The binder covers a surface of a Flavobacteriaceae DUF493 domain-containing protein that has three parts: a helical patch of aromatic, aliphatic and charged side chains, a stretch of β-strands bearing lysines and serines, and the largely hydrophobic tail of the chain.

The target's sequence is: MLLFCLEMDKKTEEFYIRLKEELSTTSVWPSEYLYKFIVPTSPKKIEEVENAFDNIGAVIQTKQSKNAKYTSVSINVMMESPEHVIEKYIEVSSIEGIISL

The binder is a 126-residue nanobody that starts as: EVQLVESGGGVVQPGGSLRLSCAASGFTFEFNAMHWVRQAPGKGPEWVSSIFPIGAPTLYADSVKGRFTISRDNSKNTLYLQMNSLRPEDTALYYCARTNKDDDDVDALLGYSDYSSQGTLVTVSS

Modelled complex:
């Protein structure tokens, strides 16, 4: 169950429930997790993604697409639980144009 | 073993429609970004469209916007491409792909994967 103040549509909530179940059954926690986000290239949007992972020991790399229109933000971080993984997906989901992989 | 099997190609007249399917197995389909890529005779691969797992956003190449629609049915592990208003320049071998999340090439993350498939041939001719 997701315990968040933000309103989400039911389809998105159900997706996160299934993702939590998948992570719980396929990995042992705590575990290193790889996030890969793509945003339209913007220093502000890149900083917003990076700030969501401040002070948790994350290793962050950014790369631009060939035409520089998109930037990937790759994050390796030790996550305590599937719930923590999902909390971060939700935290960055408000960034306009973000693609979460 | 990861498998992607395309179907639905054929010969159609200009202005016609086709619906391509990609049956997936060997991985958790709904949690993976999926793409359509095409290769016309004598040309390199061209990204067509992508659908992403979280929030389900879609992206399209400018050449197909408004004519093609990517979709997925997670209960059937199947990716679709509805192609309307087909043109001779849409003639190509079409194949689906999933994203290799470990790839650090941003353009590959948006359109290519670490897995290739046989494809399905679409021929648009009068």

Residues are numbered sequentially along each chain, without an antibody scheme. Every structure and binding outcome here comes from computation, and none has been measured. Each mutant is built on the working design, the best so far, and compared with it.

The first mutant pairs E30Q with L109M. On this prediction, the two swaps would make binding far weaker. Beforehand, binder E30 forms a salt bridge with the target's helical R18, and binder L109 rests against target K36 and L101. Glutamine gives up the charge that the bridge needs, but the mutant cannot be placed reliably on the target, so its new contacts are unknown.

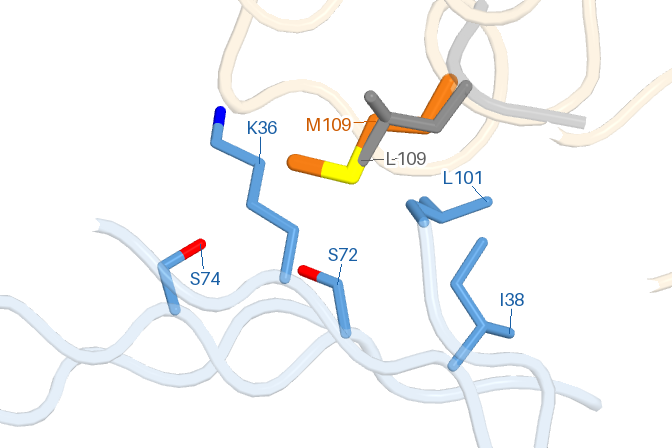
L109M is shown with target K36, I38, S72, S74 and L101, the old side chain in gray, the new in orange and the target's residues in blue. Throughout, dashed lines are the polar contacts of just the one model drawn; the discussion ignores those that don't recur across predictions.

After L109M alone, the modelled interface is plausibly less stable. Methionine keeps leucine's partners and also reaches target I38 and S72, while binder K101 stops packing against target L34 and Y35. Touching more residues need not mean fitting better. Since this setback is smaller than the previous one, E30Q probably added harm of its own.

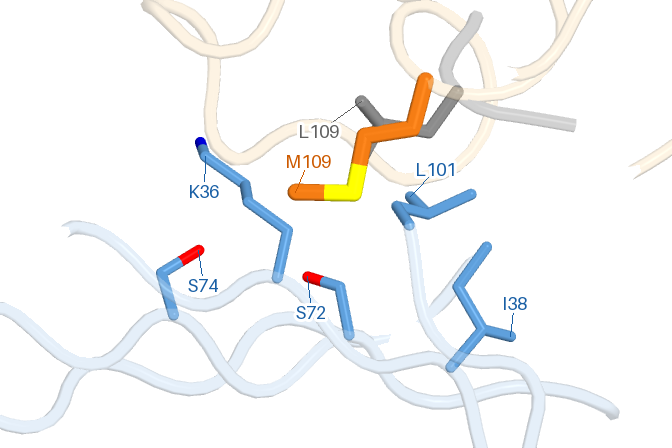
L109M is shown among target K36, I38, S72, S74 and L101.

P53Y in the binder is expected to lower affinity for the target. Proline only grazes target F15 and S100, whereas tyrosine presses on both and on target L101, whose backbone it also hydrogen-bonds. Binder D104 gains polar contacts, but binder K101 loses its hold on target L34 and Y35. The large ring may crowd the lysine away from that strand.

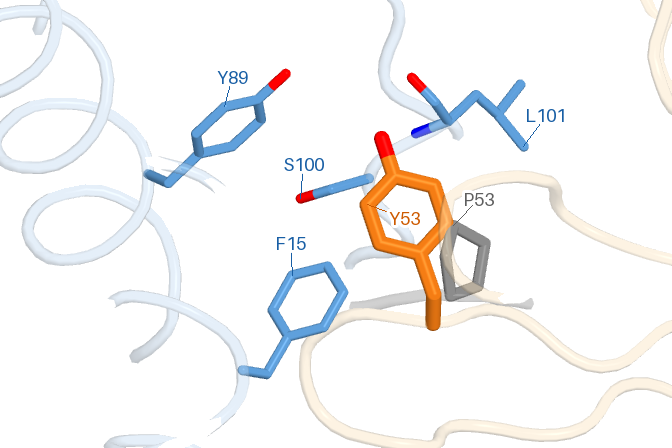
P53Y is shown with target F15, Y89, S100 and L101.

For K101R, the predicted binding verdict is favorable. Both side chains, in the binder's long CDR3 loop, hydrogen-bond to the backbone of target L34 and L101. Arginine packs less widely, but its own backbone adds a hydrogen bond to target K36, suggesting that polar anchoring matters more here than packing. K101R enters the working design.

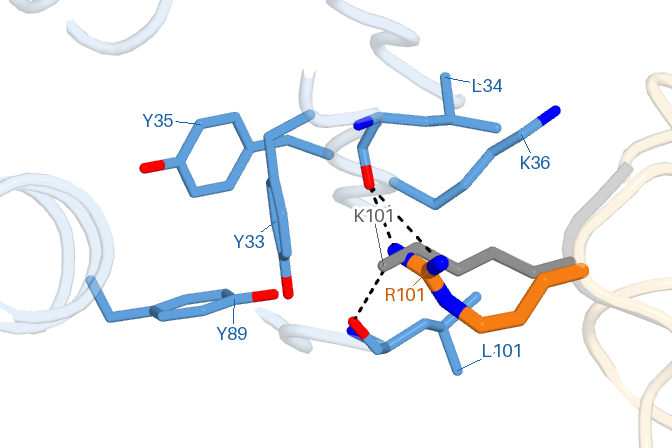
K101R is shown with target Y33, L34, Y35, K36, Y89 and L101.

Should the binder carry G55V, D104W and L110G, its predicted affinity will fall. Binder position 55 merely brushes target T12 either way, and glycine at 110 gives up a faint touch on target I38. Tryptophan trades a salt bridge with target K63 for packing on target I38 and L101. Binder D105 takes over the bridge, but binder D103 loses its backbone bond to target K36. No single swap can be blamed.

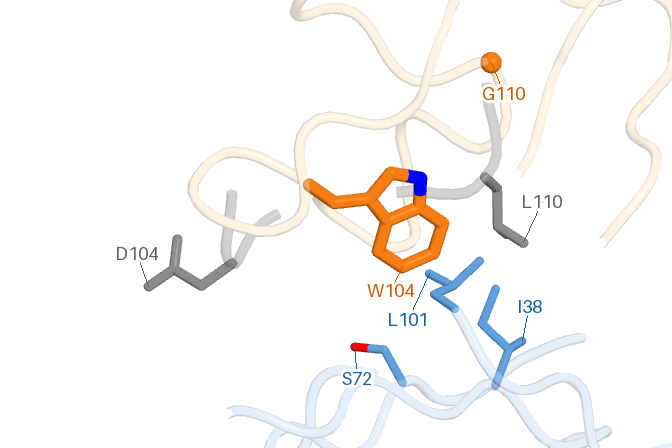
D104W and L110G are shown with target I38, S72 and L101, the old binder laid onto the new pose.

As modelled, R101Y would make binding weaker. Tyrosine retains the bond from its own backbone to target K36 but loses those to the backbone of target L34 and L101. Its lone hydroxyl on a rigid ring seems a poor substitute for arginine's several donors on a flexible arm.

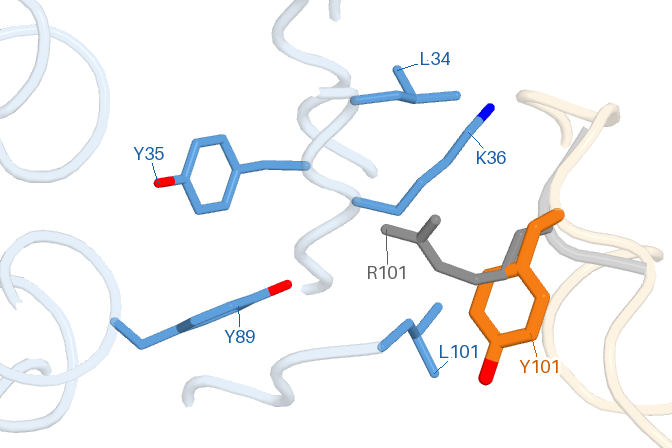
R101Y is shown with target L34, Y35, K36, Y89 and L101.

After A33G, D103S and S113G, the computed interface is plausibly more stable. Neither glycine holds a lasting contact, and serine preserves aspartate's backbone bond to target K36. Next door, binder D104 gains a salt bridge to that lysine and a hydrogen bond to target S74. Removing an adjacent negative charge may help it settle there, though the swaps are not tested separately. All three are carried forward.

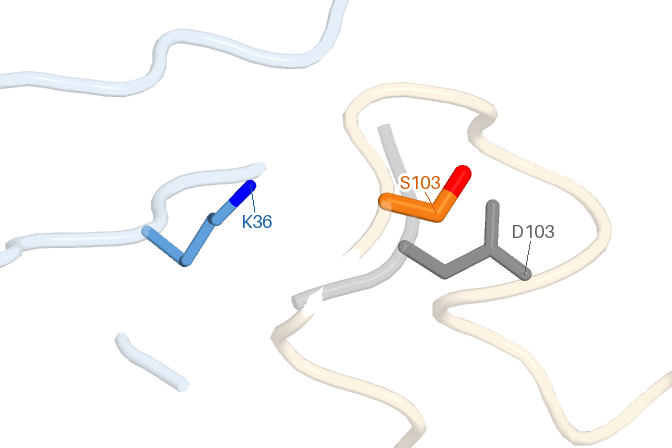
D103S is shown beside target K36.

Together, A56G and V106P are expected to reduce affinity. The new glycine just skims target I98. Valine lies against target S65, Y70 and S72; proline leaves Y70 and adds target K63 and Q64. Farther off, binder I54 slips from target Y16, Y89 and S100. Either loss of packing could contribute.

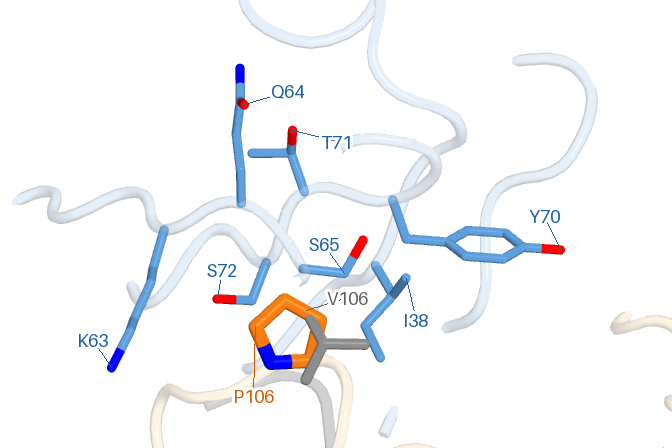
V106P is shown with target I38, K63, Q64, S65, Y70, T71 and S72.

For P53A, the computed binding verdict is neutral. In the working design, binder P53 now sits against target F15, and alanine does the same. A small nonpolar side chain appears sufficient, but with no clear gain, proline stays.

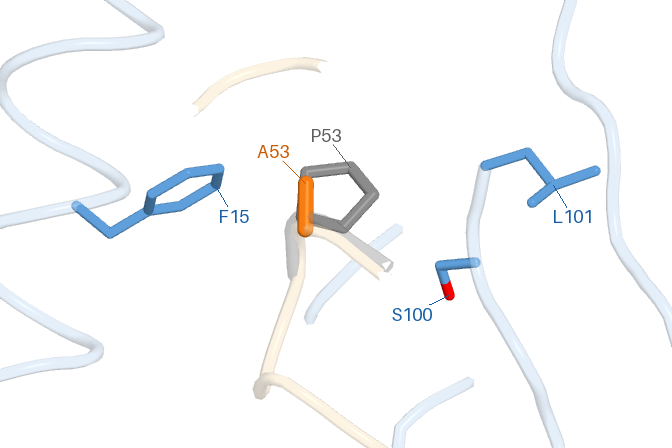
P53A is shown with target F15, S100 and L101.

If the binder takes on F31M and D104L, its affinity is predicted to fall sharply. Methionine keeps phenylalanine's contacts with target F15, R18 and L19 but misses E22 on the same helix. Leucine leans on target Q61 and K63, yet cannot reproduce aspartate's salt bridge to target K36 or its hydrogen bond to target S74. Two separate patches lose contacts at once, so each swap's share is uncertain.

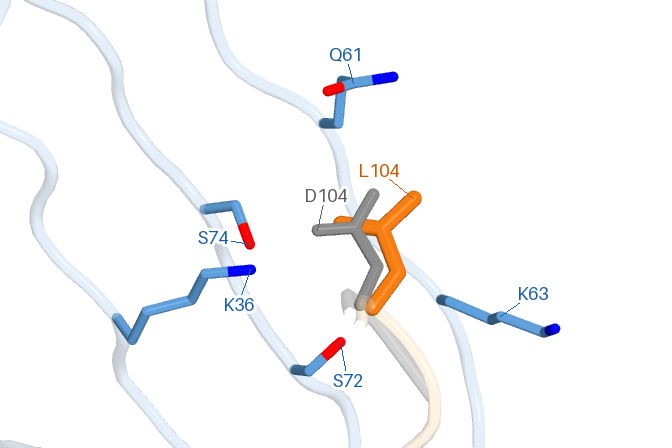
D104L is shown with target K36, Q61, K63, S72 and S74.

By the prediction, P53L with D107F would make binding much weaker. Leucine keeps target F15 and extends to target L101. Where aspartate hardly reaches target K66, phenylalanine spreads over target I38, Q64, S65, Y70, T71 and S72. Meanwhile binder V106 loses target S65, and binder L109 loses target I38 and L101. The bulkier newcomers may be displacing residues that already fit.

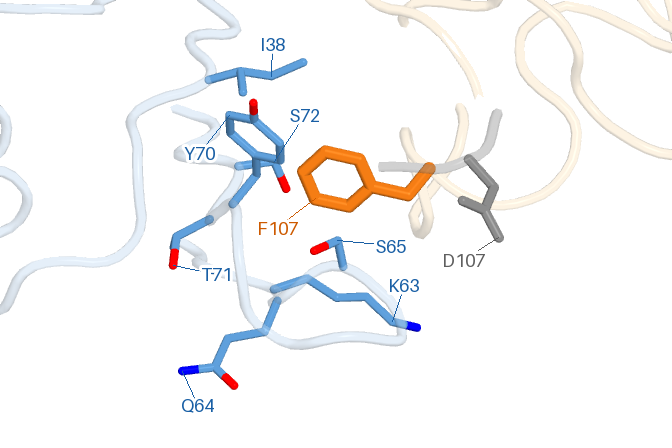
D107F is shown with target I38, K63, Q64, S65, Y70, T71 and S72.

With P57Y and V106L, the modelled interface is plausibly far less stable. Tyrosine meets target I99 just as proline does. Leucine abandons valine's contacts with target Y70 and S72 and moves onto target I38, which binder L109 then loses. Competition for that isoleucine is a reasonable reading, though removing a proline could also loosen the binder's CDR2 loop.

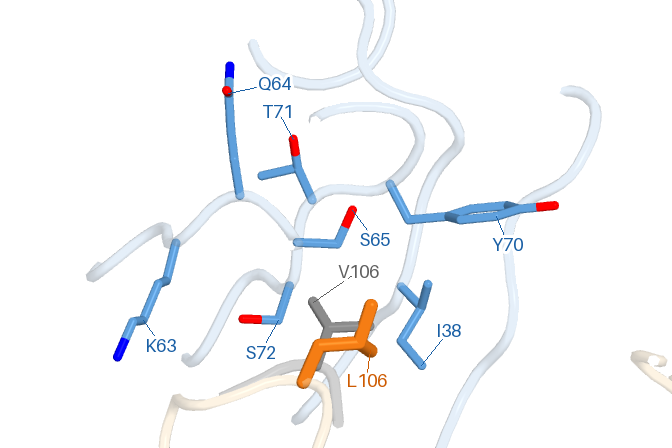
V106L is shown with target I38, K63, Q64, S65, Y70, T71 and S72.

R101K, a return to the starting residue, is expected to lower affinity. Arginine's hydrogen bonds to target L34, K36 and L101 all vanish, leaving lysine in glancing contact with K36. This agrees with the earlier swaps at this position: only arginine holds all of those partners together.

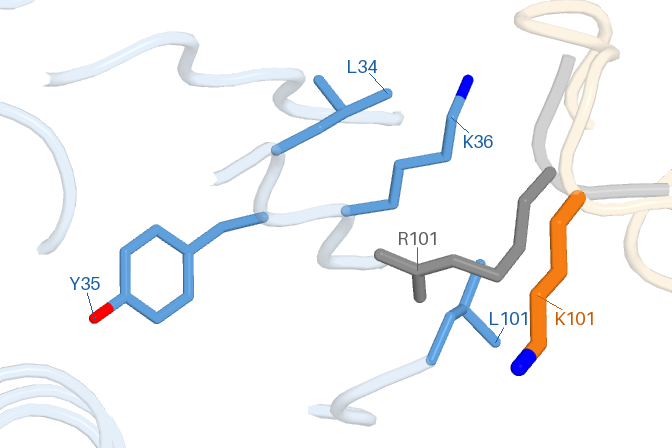
R101K is shown with target L34, Y35, K36 and L101.

For A56N with Y112L, the predicted binding verdict is favorable. Neither binder position keeps a steady contact with the target before or after, so the contacts do not explain the gain. Both swaps join the working design.

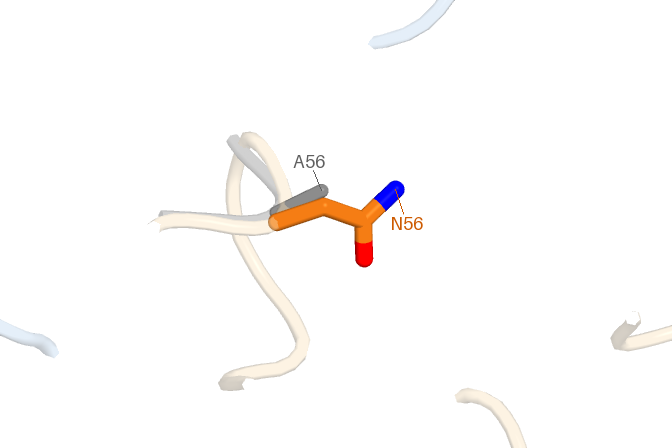
A56N is shown with no target residue near enough to draw.

Should the binder carry F52Y and L110R, its computed affinity will drop. Tyrosine covers target I99 and L101 as phenylalanine does, while arginine exchanges leucine's light touch on target I38 for packing on target Y70. The contacts show no obvious cause. A hydroxyl on a greasy patch, or a positive charge near the target's lysines, might be the cost.

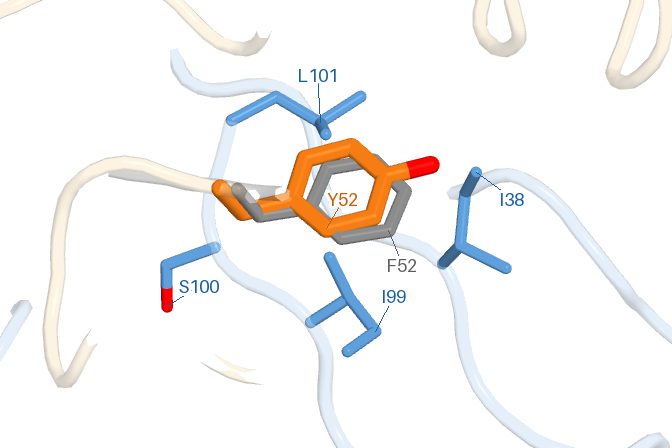
F52Y is shown with target I38, I99, S100 and L101.

On this prediction, L109S would make binding far weaker. Leucine spans target I38 and L101, linking strand and tail, while serine scarcely reaches target K36 and L101. Binder F52 also loses target L101, and binder I54 loses target Y16 and Y89. Since the longer, more flexible methionine fares poorly too, leucine's shape probably matters along with its hydrophobicity.

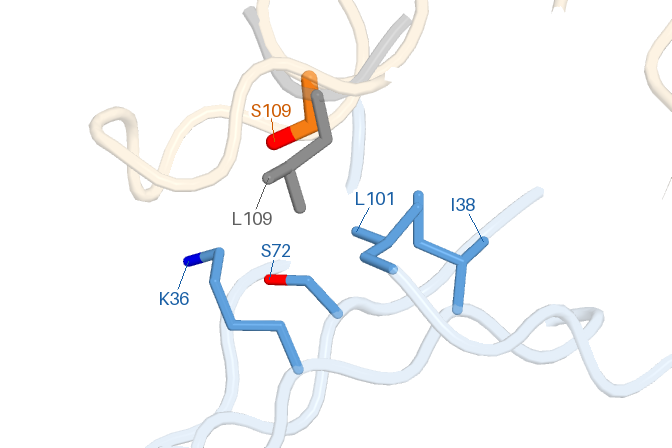
L109S is shown with target K36, I38, S72 and L101.

The best design overall carries A33G, A56N, K101R, D103S, Y112L and S113G. It is predicted to bind far better than the starting nanobody, and its interface is modelled with confidence.

Its sequence is: EVQLVESGGGVVQPGGSLRLSCAASGFTFEFNGMHWVRQAPGKGPEWVSSIFPIGNPTLYADSVKGRFTISRDNSKNTLYLQMNSLRPEDTALYYCARTNRDSDDVDALLGLGDYSSQGTLVTVSS

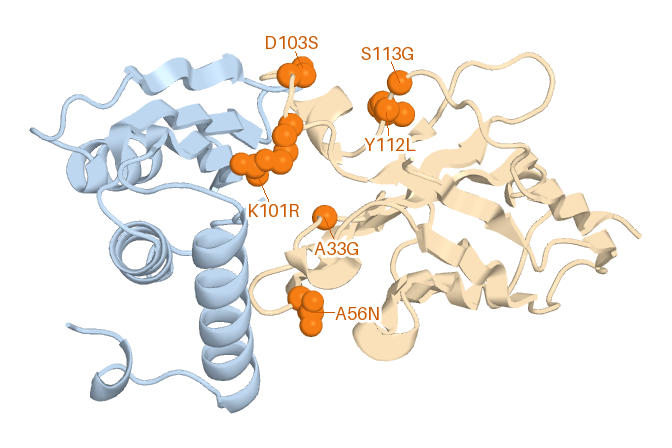
The whole final complex is shown with the target in pale blue, the binder in pale orange and the side chains that differ from the start as orange spheres.

Against the target's helices and tail, the predictions favor mostly hydrophobic side chains: binder F31 on target F15 and L19, binder I54 among target F15, Y16 and Y89, and binder F52 on target I99 and L101. Beside them, they favor an acid at binder position 30, facing target R18, and a small residue at binder position 53.

Along the strands, they favor arginine at binder position 101 to bond with the target's backbone, and aspartate at 104 to meet target K36 and S74. Branched nonpolar residues complete the fit, with binder V106 on target Y70 and S72, and binder L109 across target I38 and L101. The evidence is firmest at binder positions 53, 101 and 109, where swaps are tested alone. The predictions argue against removing the salt-bridging acids, putting a small polar residue at 109, or adding bulk that wins new contacts at the expense of well-seated neighbors.